Q: What surface does this 65-residue minibinder cover? The target is a lysozyme inhibitor LprI N-terminal domain-containing protein from Pseudomonadota.

Target sequence: MTLLLLVAFPVLAQECSATDAQAVESSVDSLDSWGSIHAAYQRYSYCDDGAIAEGFTDRVVHLLATQWASLSQVRRLIAHDPEFQDFVLRHINASALTSELDRVAHLARHQCPRSATLLCNQIAEAASER

Starting binder: MSEKEREFLWFLPQFFKYFFRKLRAKLEEVSKIESPEERREILKRFFKAHMKQFELMVERRLFRR

Predicted complex (target, then binder):
Amino acid sequence: MTLLLLVAFPVLAQECSATDAQAVESSVDSLDSWGSIHAAYQRYSYCDDGAIAEGFTDRVVHLLATQWASLSQVRRLIAHDPEFQDFVLRHINASALTSELDRVAHLARHQCPRSATLLCNQIAEAASER
Amino acid sequence: MSEKEREFLWFLPQFFKYFFRKLRAKLEEVSKIESPEERREILKRFFKAHMKQFELMVERRLFRR
């Protein structure tokens, strides 16, 4: 009976290097689709604080406010990657433009697709805490 | 100066660049609001949101490694 030794690798502390931070910071203002935001989140979630989090917040709120019809894509991304839901919701906050937060709250309350009621309630709550 | 301190000094200017850009935009918005009380509350929530991100950056860059 052959005993397989499982070598325990040390837990790698994923640190946001200056190189990683610069890569995501240089691209964050260009993220103009949910697919690109999701890809950046997957690749650079360990960099999501400080200036980079402020950049993500601006993009998340802007897309919700200006491309509300794309909420169906957000739902599909969440179905595939449930942790993306927390990312979207934590990036709806008072550091974004008040005008866009007010628009998002209005859309989530008054133009919610029937199949997205729970997500819209969460979005409206986050945007109303502006 | 330690390596952690050197890394922090890289992240700090980037944070304030974003903060001042967003502060200017927020002040332009609240300047249109007549109520001083409403202006104060909007700015208070804005600063709280930014301070949360600053604190996360400090924790991750100065203390976690």

A: Its two helices cover an acidic stretch of the target, including E25, D29, D49, E54 and D58, with small G50, A51 and G55 among them. They also reach the target's N93 to S99 segment and terminal R130. All structures and binding effects here are computed predictions, not measurements.

Q: Each round mutates the incumbent, the best binder so far. First comes M57G, in helix 2, where methionine rests against target D49 and G50. Does predicted binding rise?

A: No, it falls, so the starting design stays. Glycine only grazes D49, and binder F11 shifts from target C16 and A21 to G50. Losing the side chain probably leaves a hollow, and glycine may also loosen the helix.

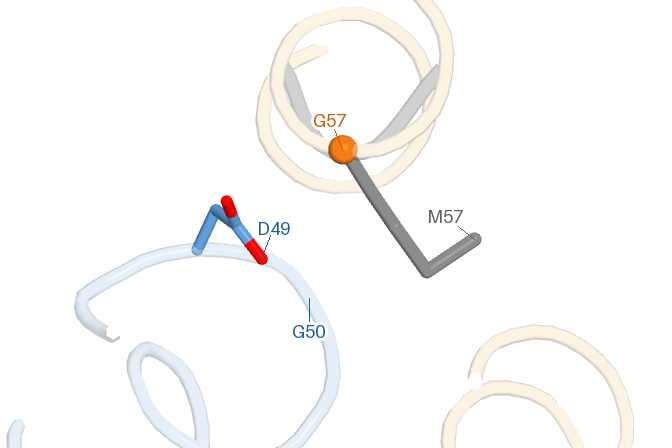
M57G beside target D49 and G50, with the old side chain gray, the new one orange and target residues blue. The close-ups each come from a single predicted structure, whose polar contacts are dashed; only those that persist from model to model count as bonds in the text.

Q: F20, in helix 1, has no lasting contact with the target. Before I order F20G, is it predicted to hurt binding?

A: No, it is essentially neutral and is not adopted. Glycine makes no contact either, so this position seems to contribute little.

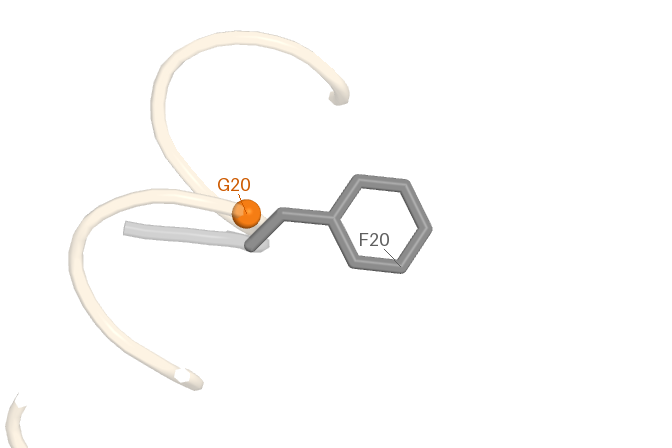
F20G, with no target residue near enough to draw.

Q: Next is Y18R/F20G/Q53N. Y18, in helix 1, lies against target E25, A51 and G55 and hydrogen-bonds to D29. F20 is off the interface, while Q53, in helix 2, meets target A53, E54 and the G50 backbone. A predicted gain or loss?

A: Seemingly a gain, and this becomes the incumbent. R18 forms salt bridges with target D29 and D58 and hydrogen-bonds to the A51 backbone. N53 adds a hydrogen bond to target E54. Arginine plausibly suits these acids better than tyrosine, though the credit cannot be separated from Q53N. F20G did little alone.

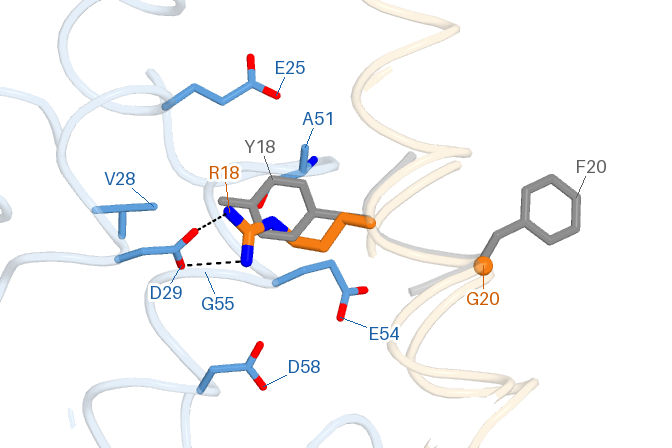
Y18R and F20G, with target E25, D29, A51, E54 and D58.

Q: Binder E7 skims target A18, A49 sits against target A94 and S95, and L56 leans on target D49. Would the predictions make me regret ordering E7Q/A49L/L56I?

A: Probably; modelled binding gets much worse, so the set is dropped. L49 meets target N93 and A94 instead of S95, while Q7 and I56 make only glancing contact. Leucine may be too bulky beside that loop, but no mutation is isolated.

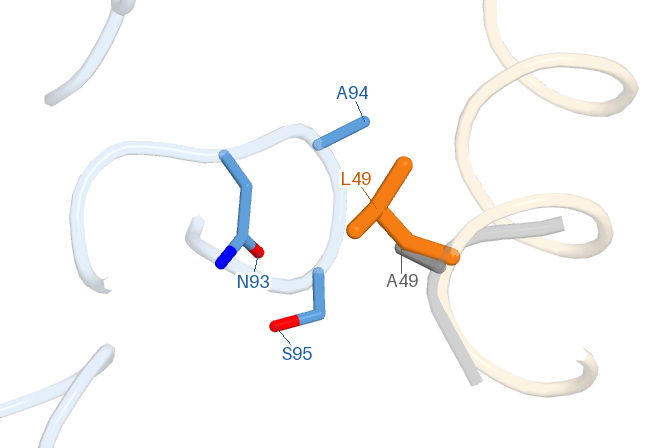
A49L with target N93, A94 and S95.

Q: R18 pairs with target D29 and D58, N53 bonds to target G50 and E54, and binder F54 has no regular partner. Is R18Y/N53Q/F54Y expected to enhance or reduce affinity?

A: It is expected to reduce it, and the incumbent holds. Y18 hydrogen-bonds to target D58 but cannot form salt bridges, Q53 lacks the bond to target E54, and Y54 stays clear. Binder K22 also loses its salt bridge to E54. Weaker charge pairing is a likely cause.

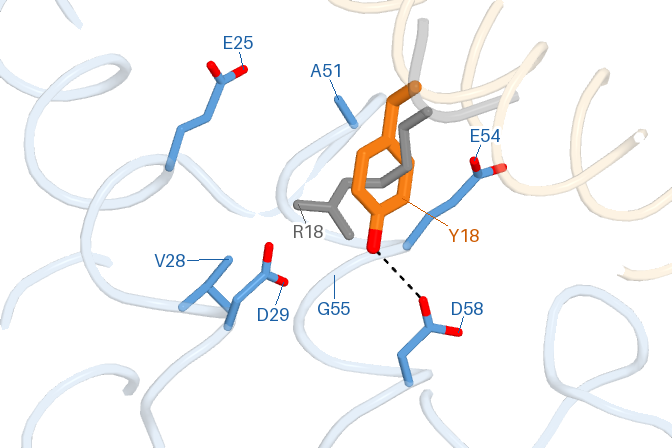
R18Y with target E25, D29, A51, E54 and D58.

Q: R45, in helix 2, rests against target R130. Does R45K leave predicted affinity intact?

A: Yes, about intact, and it is not kept. Lysine touches R130 too, and binder R64 gains a salt bridge to target E15. One long, positive side chain seems to serve as well as the other.

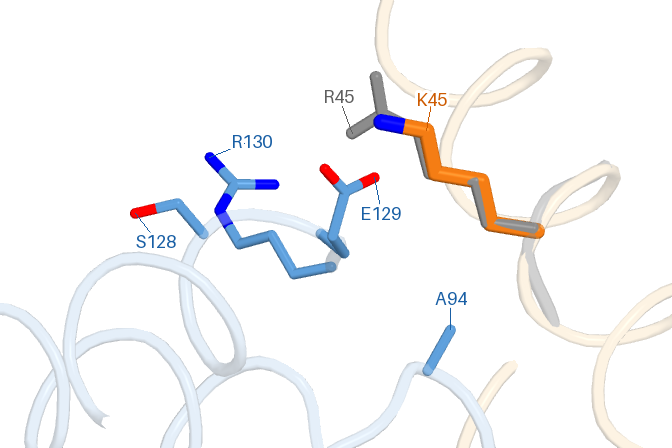
R45K near target A94, E129 and R130.

Q: P13, in helix 1, makes no regular target contact. Determine whether modelled binding rises after P13R.

A: Yes, it rises, and R13 joins the incumbent. The contacts do not explain it: arginine finds no steady partner, and binder K4 and K26 each lose an interaction. Removing a helix-straining proline, or adding positive charge opposite an acidic surface, might help.

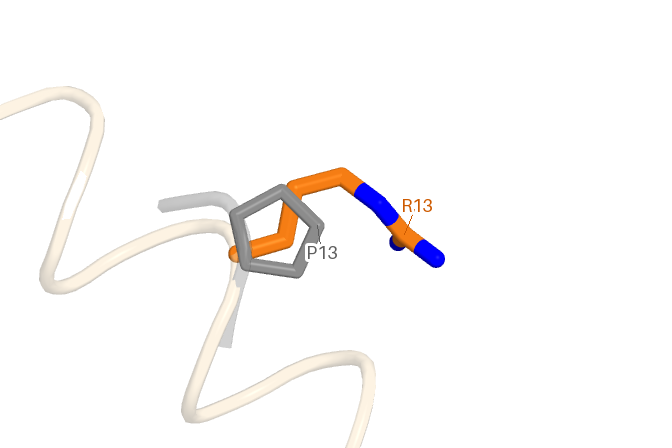
P13R, with no target residue within drawing range.

Q: R13 is off the interface, H50 contacts target E54 and S95, and N53 bonds to target G50 and E54. Before ordering R13P/H50S/N53Q, should I expect it to hurt binding?

A: No, it is predicted to be about neutral, and nothing carries forward. S50 only brushes its partners, and Q53 lies against target G50, A53 and E54 without the hydrogen bond to E54. Proline returns at no net cost, so either the other mutations compensate or the benefit of R13 depends on context.

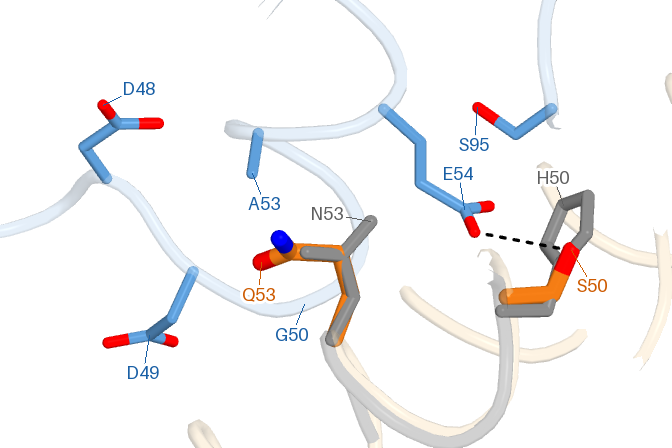
N53Q and H50S with target G50, A53, E54 and S95.

Q: In this incumbent, R45 both touches target R130 and hydrogen-bonds to its backbone. Is R45K a modelled gain or loss here?

A: Seemingly a wash, so arginine stays. Lysine keeps the contact without the hydrogen bond, suggesting that the bond is worth little.

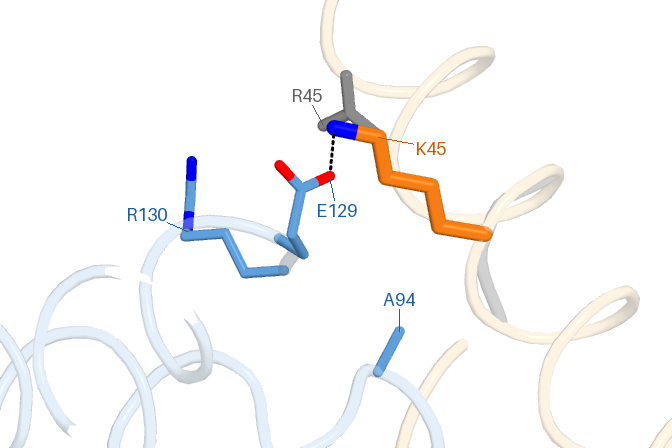
R45K beside target A94, E129 and R130.

Q: R18 now pairs with target E25, D29 and D58. Binder E29 hydrogen-bonds to target T98 and S99, and N53 to target G50 and E54. Is R18K/E29S/N53D an order I would regret?

A: Probably; predicted binding is far worse, and it is discarded. The binder cannot be placed reliably, so its new contacts are unknown. Lysine offers fewer hydrogen bonds than arginine, serine may fall short of its partners, and aspartate could repel target E54. Any of these might contribute.

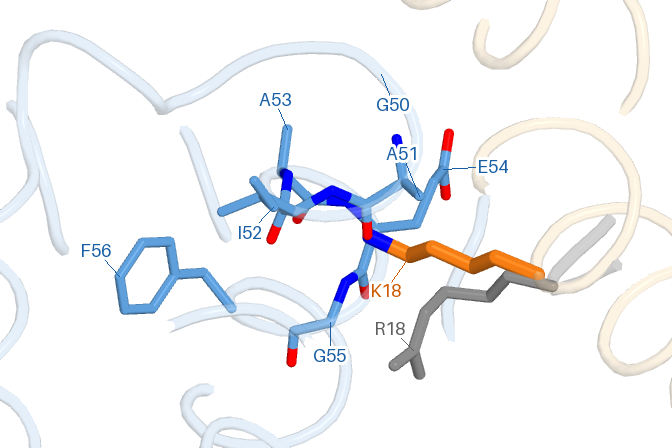
R18K overlaid on the earlier design's pose, near target G50, A51, E54 and G55.

Q: R18 has those same acidic partners, binder F46 lies against target S95, and L56 against target D49. Is R18N/F46Y/L56A expected to enhance or reduce affinity?

A: It is expected to reduce it sharply, leaving the incumbent in place. N18 touches target A51 and bonds to E54, but the salt bridges vanish, as does the one from binder K22 to E54. Y46 and A56 hardly reach the target. A short, neutral residue probably cannot span the acids, though the other mutations may share the blame.

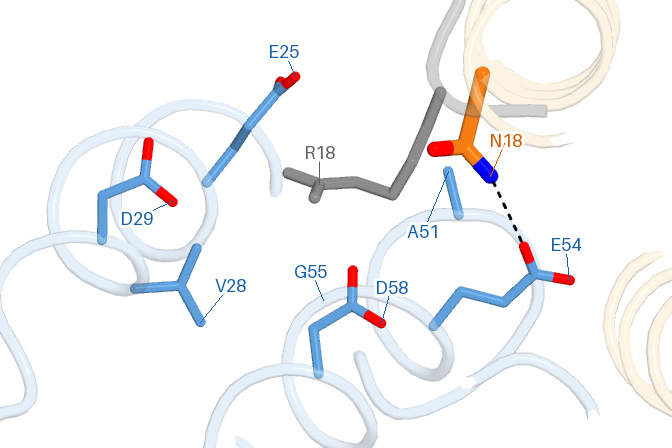
R18N with target E25, D29, A51, E54 and D58.

Q: In helix 2, R45 meets target R130, H50 bonds to target E54 and touches S95, and R60 bonds to the target's D48 backbone and pairs with D49. Does R45K/H50M/R60L leave modelled affinity intact?

A: It actually increases it, and all three enter the incumbent. K45 rests on target R130, M50 on E54 and S95, and L60 on D49. Binder K26 regains a hydrogen bond to the target's A94 backbone. R45K was neutral alone, which points toward H50M, R60L or the combination. A snug nonpolar fit may outweigh exposed polar bonds here.

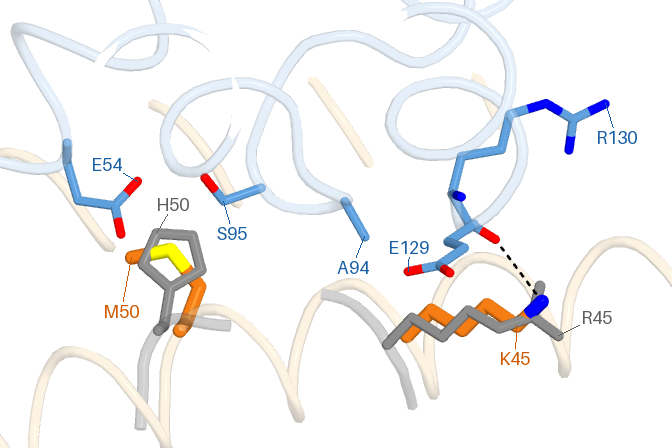
R45K and H50M with target E54, A94, S95 and R130.

Q: R18 pairs with target E25 and D29, A49 sits against target A94 and S95, and N53 bonds to target G50 and E54. Determine whether predicted binding rises after R18Y/A49E/N53Q.

A: No, it falls steeply, with no trustworthy placement, and the set is rejected. Y18 and Q53 have both appeared in placed designs, which casts suspicion on A49E. Glutamate may crowd the target loop while bringing negative charge toward an acidic surface.

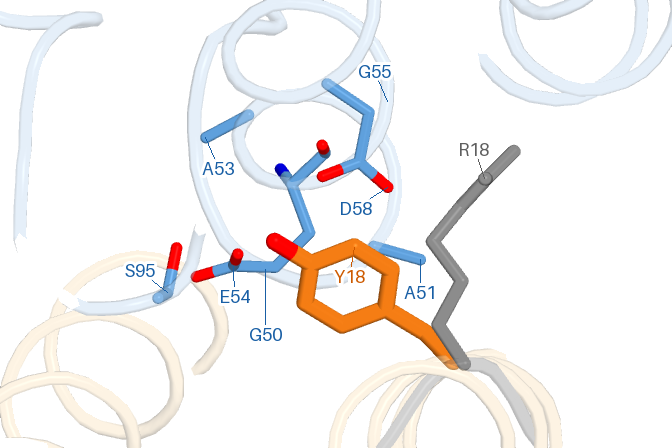
R18Y superimposed on the earlier design's pose, near target A51, E54, G55 and D58.

Q: A49 has the same neighbours, R61 pairs with target D49 and bonds to the Y46 backbone, and terminal R65 touches target E15. Before I order A49S/R61A/R65H, is it predicted to hurt binding?

A: Yes, binding suffers in the prediction, so the incumbent stands. S49 hydrogen-bonds to target N93 but leaves S95, while A61 and H65 lose their hold on the target. With position 60 now leucine, removing R61 strips D49 of its salt bridge, a plausible but unisolated cause.

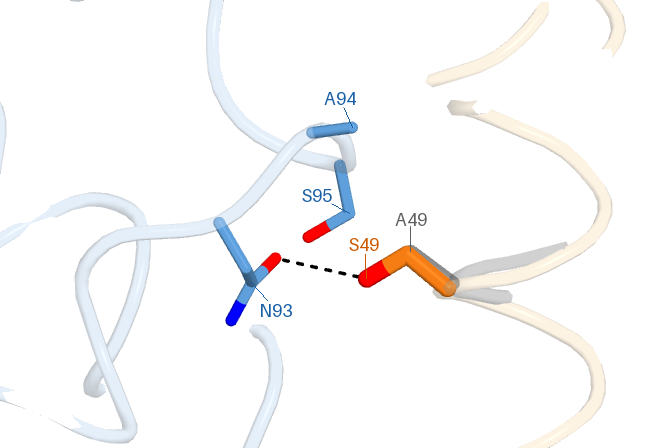
A49S with target N93, A94 and S95.

Q: K22, in helix 1, pairs with target E54 and D58 and hydrogen-bonds to S95. K45 touches target R130, and N53 bonds to target G50 and E54. Is K22A/K45E/N53D a predicted gain or loss?

A: Seemingly a large loss, and it is dropped. No dependable binding arrangement emerges. Every mutation makes the binder more negative, which probably suits this surface poorly, and alanine cannot make the polar links of K22.

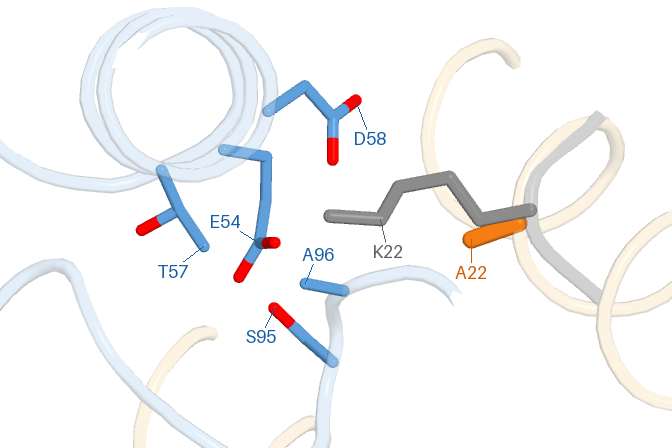
K22A laid over the earlier design's pose, near target E54, D58 and S95.

Q: Q14, in helix 1, only skims target E25 and A51. Would I regret ordering Q14R?

A: Not really; predicted binding is about unchanged, and Q14 stays. R14 forms a salt bridge with target E25, but binder R18 loses its own to that residue. The new arginine seems merely to take over an existing partner.

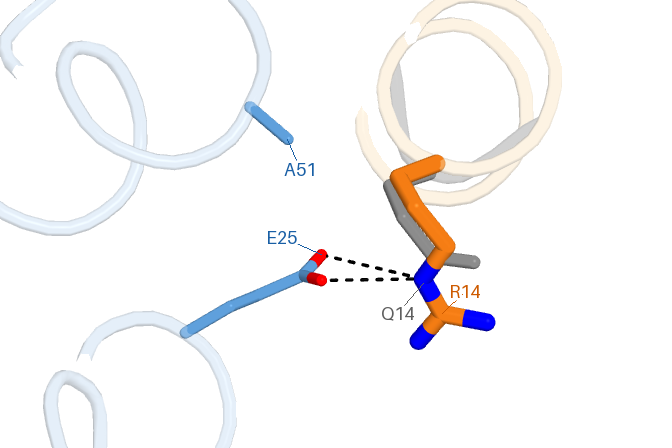
Q14R with target E25 and A51.

Q: L56, in helix 2, leans on target D49. Is L56K expected to enhance or reduce affinity?

A: It is expected to do neither, so leucine remains. Lysine keeps that contact and adds a hydrogen bond to the target's D48 backbone. Competition from water may make such a bond worth little.

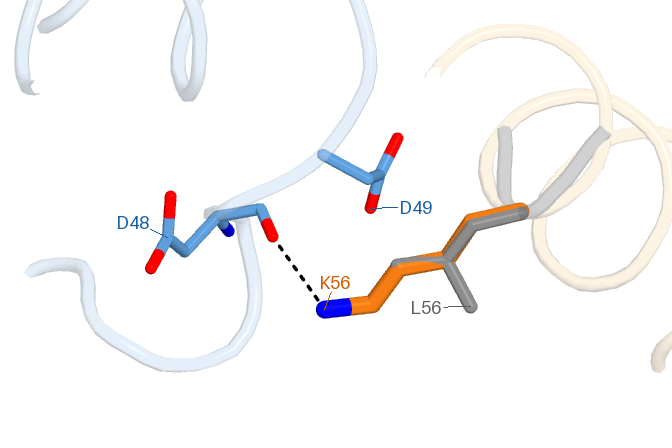
L56K with target D48 and D49.

Q: Binder F15 covers target G50, K45 touches target R130, and M50 rests on target E54 and S95. Does F15L/K45Q/M50P leave predicted affinity intact?

A: No, it drops heavily, and the incumbent holds. The position of the binder becomes uncertain. Proline could disrupt helix 2, and leucine may cover G50 less well than a flat ring, but their effects cannot be separated.

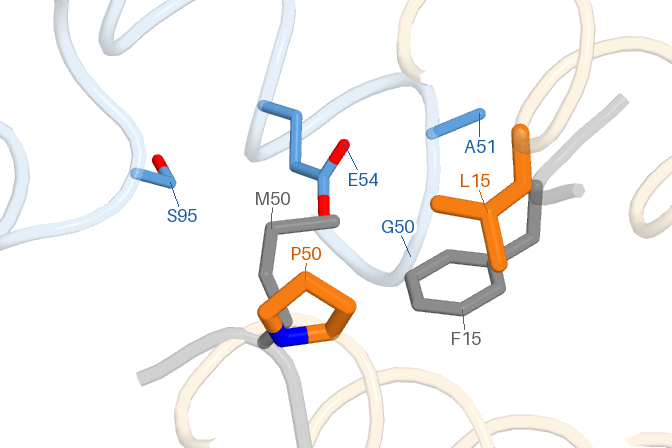
F15L and M50P set on the earlier design's pose, with target G50, A51, E54 and S95.

Q: Which design comes out best overall?

A: The one carrying P13R/Y18R/F20G/R45K/H50M/Q53N/R60L. It is predicted to bind far better than the start, with a confidently modelled interface.

Final binder: MSEKEREFLWFLRQFFKRFGRKLRAKLEEVSKIESPEERREILKKFFKAMMKNFELMVELRLFRR

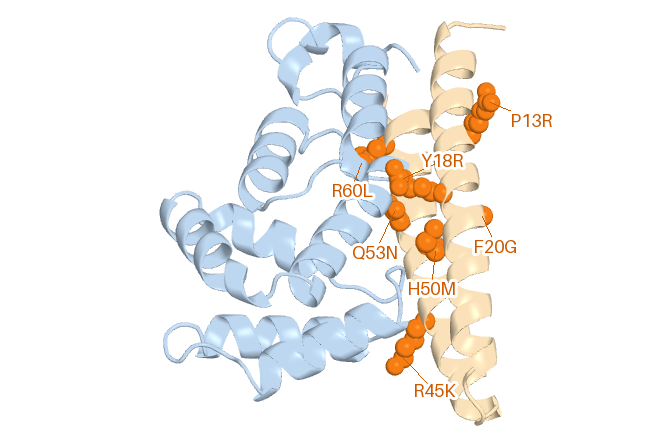
The whole final complex, with the target pale blue, the binder pale orange and side chains that differ from the start as orange spheres.

Q: What does this target want from a binder?

A: The predictions favor long, positive side chains facing its acids: binder R18 and R21 at target D29, with R18 also reaching E25, K22 at E54 and D58, and R61 at D49. Binder K26 and E29 hydrogen-bond along the target's A94 to S99 segment, and neutral N53 links target G50 and E54.

Around these, they favor nonpolar cover: binder W10 and F11 at target A21, F15 and M57 at G50, M50 at E54 and S95, and L60 at D49, with little A49 beside A94. Binder position 45 accepts arginine or lysine, and 56 leucine or lysine.

They argue against glycine at binder position 57. Less certainly, since these mutations came in groups, they argue against replacing R18 or K22, enlarging A49, or placing aspartate at 53 or proline at 50. An extra polar bond alone brings no predicted gain at 14 or 56.